# Changing a minibinder against a MarR family regulator

Our target was a DNA-binding transcriptional regulator of the MarR family, from Mycobacteriales, or possibly one domain of it. The site was mostly helical, mixing exposed hydrophobic side chains with acidic and basic ones.

Target sequence: MAEEDLVDLFDHLVRVEILLWNAVERRLRDDHAMPLPWFEMMRVADRPGGARVRDIAEALTITEGGASKIVDRVQAAGHAERRRDPTDGRSSRITLTPSGVRGLRAATESVRAELAERIGAVLGADSVDRLDATLRLLRAANLSAAPTAEPTKE

Starting binder, 84 residues long: MKEYVEKLQELKEKFINSENKEEVHKEIMELGKKAKKFLDENSDYDLDLLLEFMKIFNEYLDYILKNAPQYAVEAHRMYMAIQY

Backbone model:
Amino acid sequence: MAEEDLVDLFDHLVRVEILLWNAVERRLRDDHAMPLPWFEMMRVADRPGGARVRDIAEALTITEGGASKIVDRVQAAGHAERRRDPTDGRSSRITLTPSGVRGLRAATESVRAELAERIGAVLGADSVDRLDATLRLLRAANLSAAPTAEPTKE
Amino acid sequence: MKEYVEKLQELKEKFINSENKEEVHKEIMELGKKAKKFLDENSDYDLDLLLEFMKIFNEYLDYILKNAPQYAVEAHRMYMAIQY
Repeated sequence: MAEEDLVDLFDHLVRVEILLWNAVERRLRDDHAMPLPWFEMMRVADRPGGARVRDIAEALTITEGGASKIVDRVQAAGHAERRRDPTDGRSSRITLTPSGVRGLRAATESVRAELAERIGAVLGADSVDRLDATLRLLRAANLSAAPTAEPTKE
Repeated sequence: MKEYVEKLQELKEKFINSENKEEVHKEIMELGKKAKKFLDENSDYDLDLLLEFMKIFNEYLDYILKNAPQYAVEAHRMYMAIQY
């Protein structure tokens, strides 16, 4: 009864997620020749003092090896660099170069525009606010209820 | 990497035209696995070729979302995994 309605709701969430990710990836590729993981990694690194590889891995829900690989590629493109952590000389922090900051800013404008069309124009501001509040509740409840099994996204 | 791009384009067209879509979908998923393995093992890959591969994969996803949605979740998971 209510479970059939929730199964349909789950299917809608899955399909909307697929559609939105496809749109964001396409927009980043078309406007900036930027792979989606580079955008995500650069957003994490765009903070005072940069980010550790562990922080990037956690944010993207990938392994530290996967995160380190993304960092290497973004650094090779000139958008990021590894620096010795001033508080722990055995570790490093990932910071954006000036080119990386400009690239992230431009990419963010493209993503914002894409999402304004795909979400904002369809729902309107009040509906977006309600959806955001609902998703925040669901995220918090399901994160705290998770069993000891590892969350995985490889 | 160029060979993966060319094969993906071929398989996408084959999927569109095939009566046996399930078998072609399986070929596309296997190609995705091989491409991911290549990318994981070769940090010095050509970015333009990766982006072209992802463009063609996105075109496949667009097609199956409209015409063969039963393959969409598996294809999307592969599409995301290849990039990471």

All structures here were predicted, and each effect was judged by a computed interface score rather than by experiment.

The binder initially met the target mainly through helices 3 and 4 and its final residue. Each candidate was compared with the template, meaning the best design up to that point.

## H76V

We began in helix 4, where the binder's H76 hydrogen-bonded to the target's E17 and lay against I18 and W21. With valine there, computed binding went down. V76 reached only I18, so this small, nonpolar side chain probably sacrificed both a polar partner and useful ring packing. The starting design remained the template.

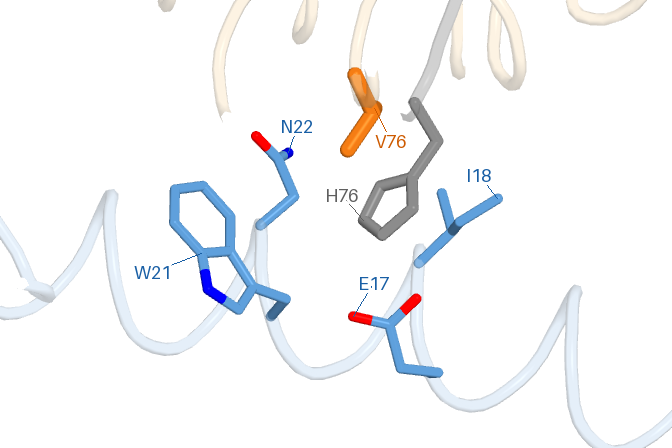
H76V beside the target's E17, I18, W21 and N22, with the old side chain gray, the new one orange and target residues blue. Only one of the repeated predictions is pictured each time, with dashes for its possible hydrogen bonds; a bond that most other predictions lack is treated as absent in the text.

## Y84F

The binder's last residue, Y84, rested on the target's P37 and E40 and hydrogen-bonded to E40. Removing its hydroxyl was predicted to be harmful, and tyrosine stayed. F84 found hydrophobic company in W21, P37, L60 and I62, but that apparently could not replace the bond to E40.

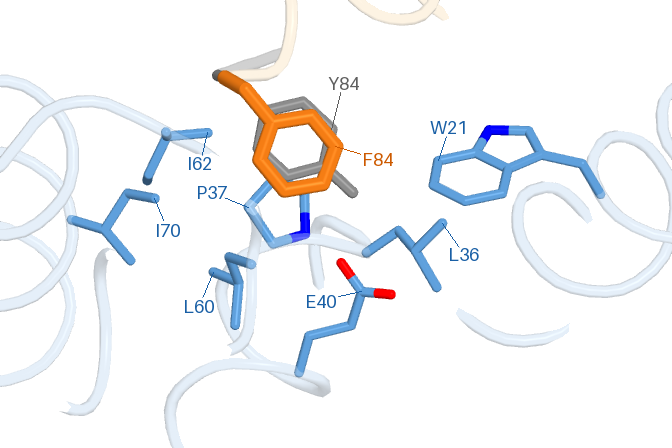
Y84F with target residues including W21, P37, E40, L60 and I62.

## H76M

Methionine came next in place of H76, the partner of the target's E17, I18 and W21. Predicted affinity fell, so the change was dropped. M76 kept both hydrophobic contacts but offered nothing to E17. Valine had lost that same hydrogen bond, which suggested that packing alone was insufficient here.

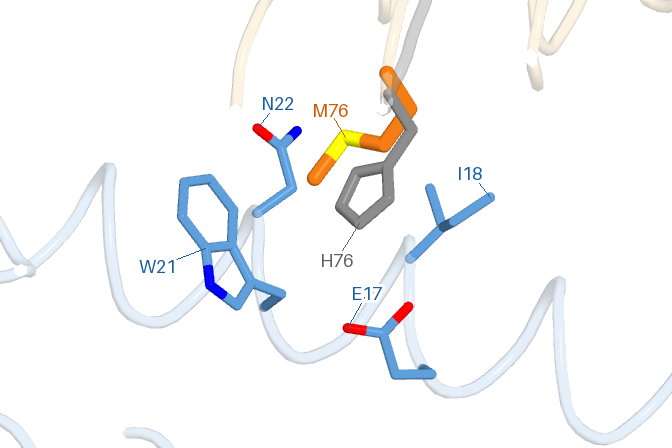
H76M with the target's E17, I18, W21 and N22.

## M54E

In helix 3, the binder's M54 only grazed the target's E25 and R29. With glutamate in its place, computed binding went up, and this candidate became the template.

E54 formed a salt bridge with R29, plausibly turning a marginal position into a useful one. Nearby contacts also rearranged. The binder's L47 left P35 for R73, A76 and A77, while its L39 lost a backbone hydrogen bond to R73 and its Y45 stopped leaning on that arginine.

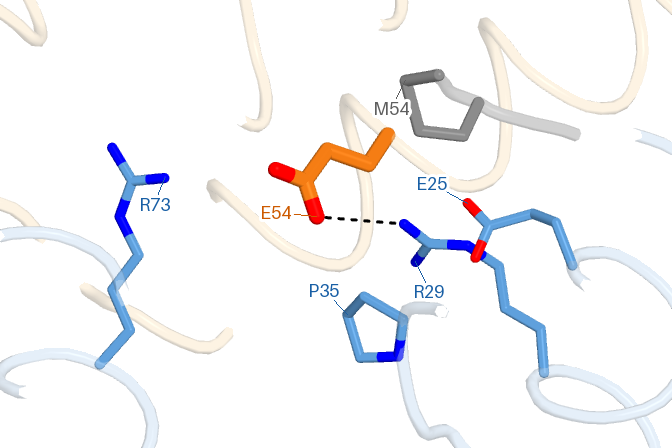
M54E with the target's E25, R29, P35 and R73.

## N58Q and L61M

Both positions lay in helix 3. In the template, N58 hydrogen-bonded to the target's N22, which L61 merely brushed. The pair was superior by the score and joined E54 in the new template.

The longer Q58 lay against the target's R26, while M61 still hardly met N22. These contacts did not clearly explain the gain, and neither change could be credited alone.

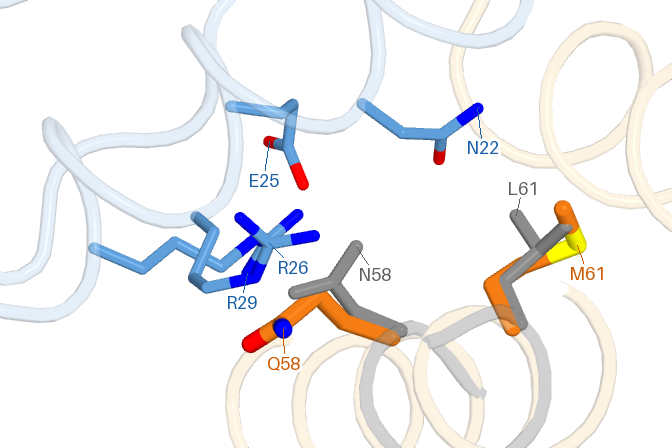
N58Q and L61M with the target's N22, E25, R26 and R29.

## E54P and Y84F

The binder's E54 held the salt bridge to R29. Its Y84 by now hydrogen-bonded to the target's W21 and E40 and nestled among W21, P37, I62 and I70. Predicted binding was greatly reduced by replacing both, and the template stood.

The binder shifted on the target. P54 only skimmed E25 and R29, and F84 made backbone hydrogen bonds to W38 and R73 instead of the tyrosine's contacts. Proline may have strained helix 3 besides removing the charge, but Y84F had already been unfavorable alone, so both could have contributed.

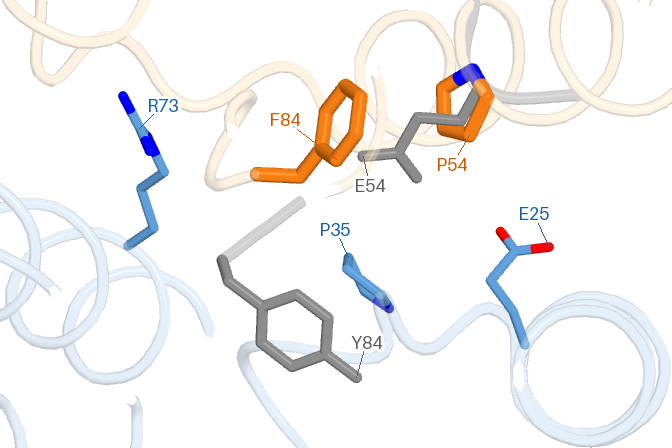
Y84F and E54P with the target's E25, P35 and R73, the old binder laid onto the new pose.

## L51I

L51, in binder helix 3, sat against the target's P35 and W38. Its isomer isoleucine proved inferior by the score and was not kept. I51 retained W38 but lost P35, probably because branching closer to the backbone fitted this surface less well.

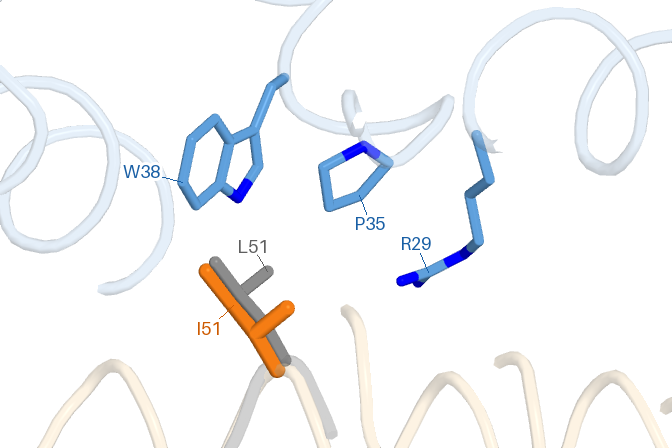
L51I with the target's R29, P35 and W38.

## N20D

The binder's N20 lay in a loop, with no lasting contact to the target. Aspartate left predicted binding essentially unchanged. D20 found no partner either, as expected away from the interface, and the template kept its asparagine.

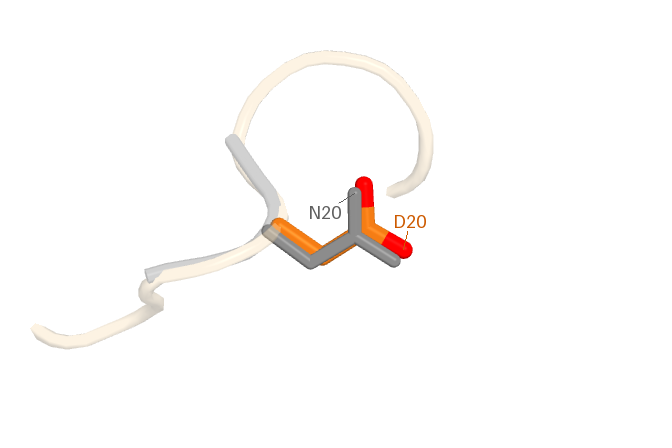
N20D, with no target residue near enough to be drawn.

## L50E and L65F

These helix 3 leucines touched different parts of the target: L50 lay along R73, and L65 against N22. Changing them together lowered predicted affinity, so both leucines stayed.

E50 kept the packing with R73 and added a salt bridge, while F65 reached I18 as well as N22. The contacts looked richer and did not explain the loss. Burying a carboxylate or fitting a bulky ring might have carried a cost.

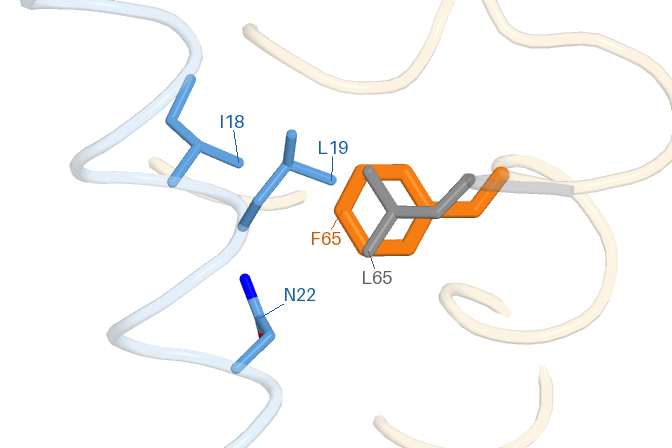
L65F with the target's I18, L19 and N22.

## D40N and E54K

The binder's D40, in helix 2, formed a salt bridge with the target's K69, as E54 did with R29. This candidate neutralized the first acid and reversed the charge of the second. Computed binding went down sharply, and the pair was discarded.

The prediction no longer placed the binder reliably, so no new contacts could be read. Losing both bridges and bringing lysine near R29 was a likely cause, though the two changes could not be separated.

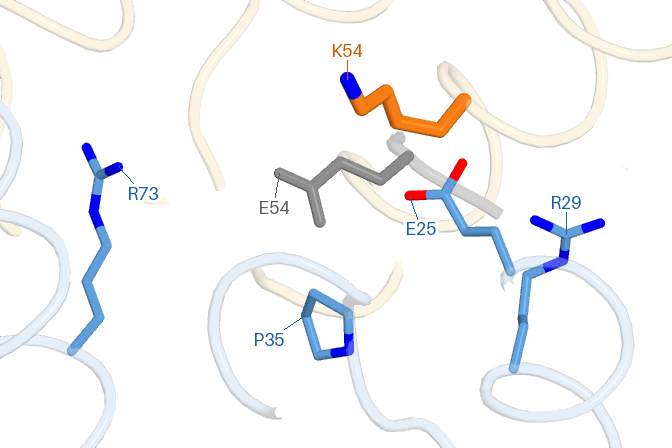
E54K with the target's E25, R29, P35 and R73.

## I16K and M61K

I16, in binder helix 1, made no regular target contact, and M61 sat at the fringe of the target's N22. Lysines at both positions were predicted to be harmful and were not carried forward.

K16 stayed clear of the target. K61 hydrogen-bonded to N22, but the binder's L65 and H76 lost their contacts with that residue. The exchange may have been a poor one, or losing I16 may have unsettled the binder's own fold.

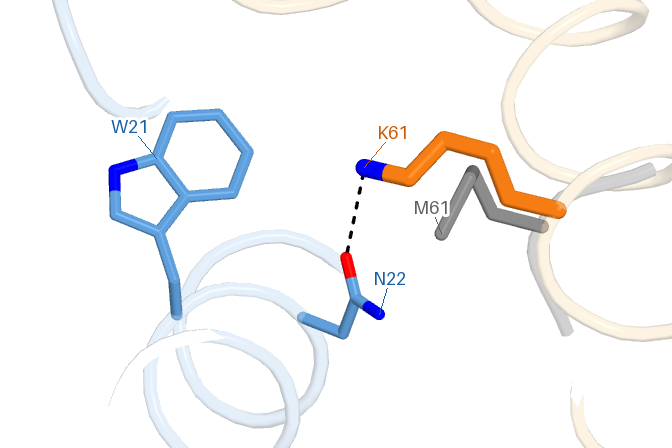
M61K with the target's W21 and N22.

## Q83E and Y84R

At the binder's end, Q83 hydrogen-bonded to the target's R29 and touched P37, while Y84 occupied its niche by W21, P37, E40, I62 and I70. With both made charged, predicted affinity fell steeply, leaving the template as it was.

New salt bridges did appear, from E83 to R29 and from R84 to E40. However, E83 also came close to the like-charged E25, and R84 kept only I62 of the tyrosine's hydrophobic neighbors. Repulsion, lost ring packing or both probably outweighed the bridges.

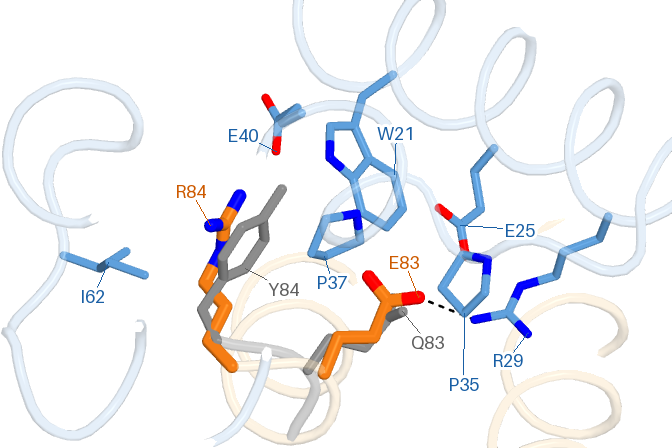
Y84R and Q83E with target residues including W21, E25, R29, P37, E40 and I62.

## Y79M

The binder's Y79, in helix 4, lay against the target's W21 and E25 and hydrogen-bonded to E25 and R29. Methionine was predicted to be harmless, though it offered no gain and was not adopted.

M79 touched only W21. Either the tyrosine's hydrogen bonds contributed little, or new ones compensated, from the binder's Q83 to E25 and its D62 to N22.

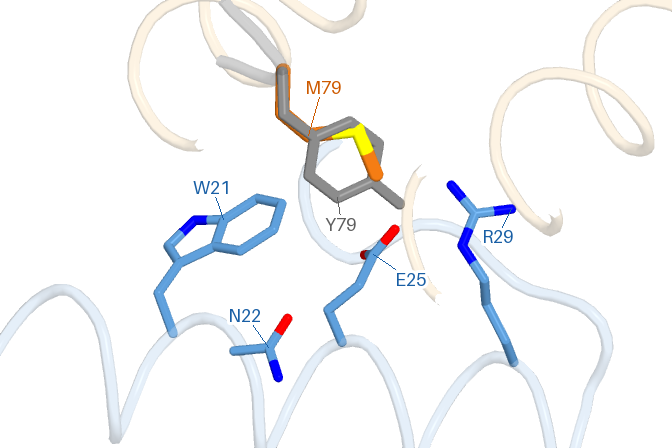
Y79M with the target's W21, N22, E25 and R29.

## Q83M

This time Q83, with its hydrogen bond to the target's R29 and its contact with P37, was changed alone. Computed binding held about level, and the template retained glutamine. M83 spread across W21, E25, P35 and P37, so broader packing seemed to offset the missing hydrogen bond.

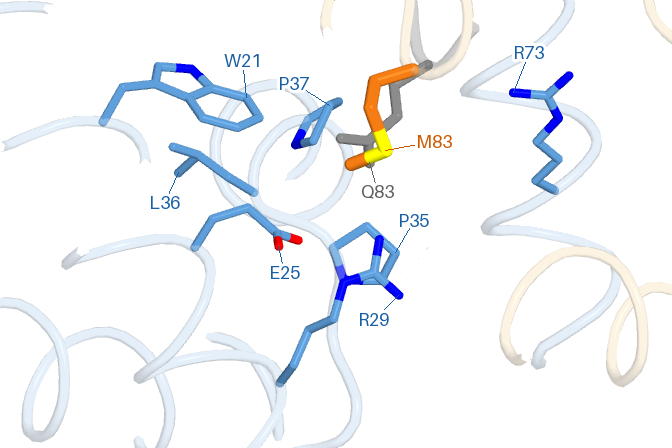
Q83M with target residues including W21, E25, R29, P35 and P37.

## D46S

D46 sat in the loop before binder helix 3 and had no consistent target partner. With serine, predicted binding was much the same, so the template did not change. S46 also stayed out of contact, suggesting that this side chain mattered little to the interface.

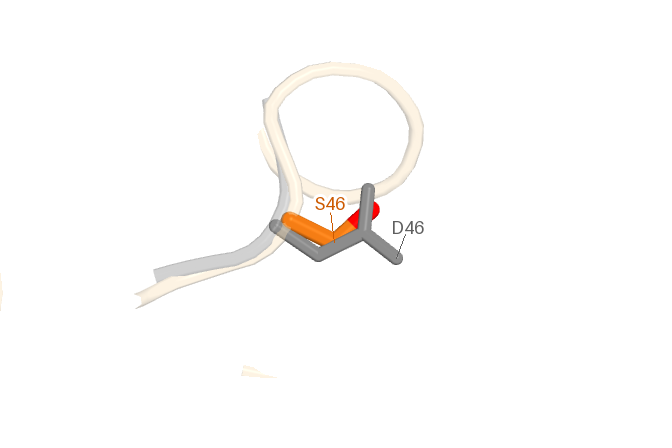
D46S, with no target residue within drawing distance.

## Y79L and Y84W

This candidate replaced two binder tyrosines: Y79, which engaged the target's W21, E25 and R29, and Y84, which hydrogen-bonded to W21 and E40 from its hydrophobic niche. It was far inferior by the score and was set aside.

L79 lost regular contact with the target. W84 touched P37, E40, L60, I62 and I70, but without the tyrosine's hydrogen bonds. Position 84 was a plausible culprit, given the earlier results, yet leucine at 79 had also lost the W21 contact that methionine preserved.

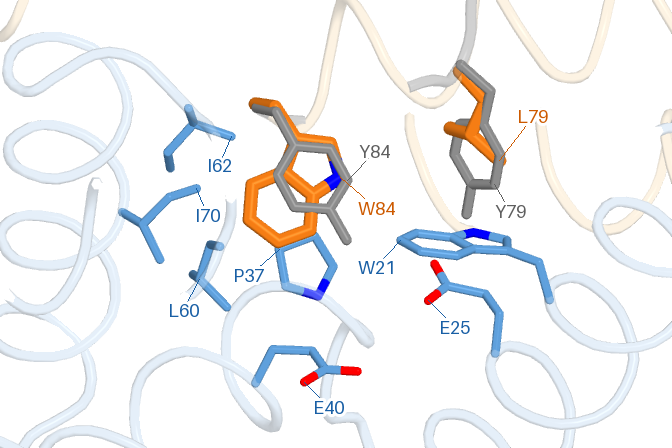
Y84W and Y79L with the target's W21, E25, P37, E40, L60, I62 and I70.

## What this target wants from a binder

The best design carried M54E, N58Q and L61M. Its predicted binding was greatly improved over the start, and its interface was modelled with confidence.

Final sequence: MKEYVEKLQELKEKFINSENKEEVHKEIMELGKKAKKFLDENSDYDLDLLLEFEKIFQEYMDYILKNAPQYAVEAHRMYMAIQY

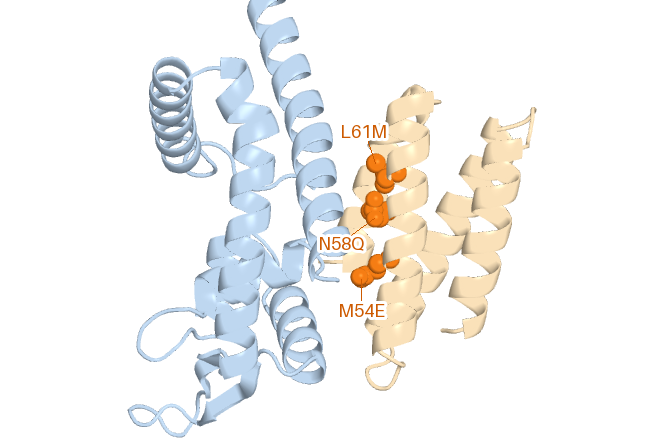
The final complex, with the target pale blue, the binder pale orange and side chains differing from the start as orange spheres.

The predictions favored a binder that met the target's basic residues with acids along a helical face. The clearest case was glutamate at 54 opposite R29. The binder's D40 and D62 also paired with K69 and R26, and its K55 with the target's D30, though none was tested alone. Q58 and M61 were supported only as a pair.

They also favored leucine at 51 against the target's P35 and W38, and rings able to both pack and hydrogen-bond: histidine at 76 by E17, I18 and W21, and tyrosine at 84 by W21, P37 and E40. Positions 79 and 83 each tolerated methionine, and the loop changes at 20 and 46 made little difference.

The predictions argued against purely nonpolar replacements at 76 or 84 and, from paired changes only, against proline or lysine at 54 and an acid at 83 near the target's E25. An added salt bridge was no guarantee of better computed binding, since several appeared in candidates that scored below their template.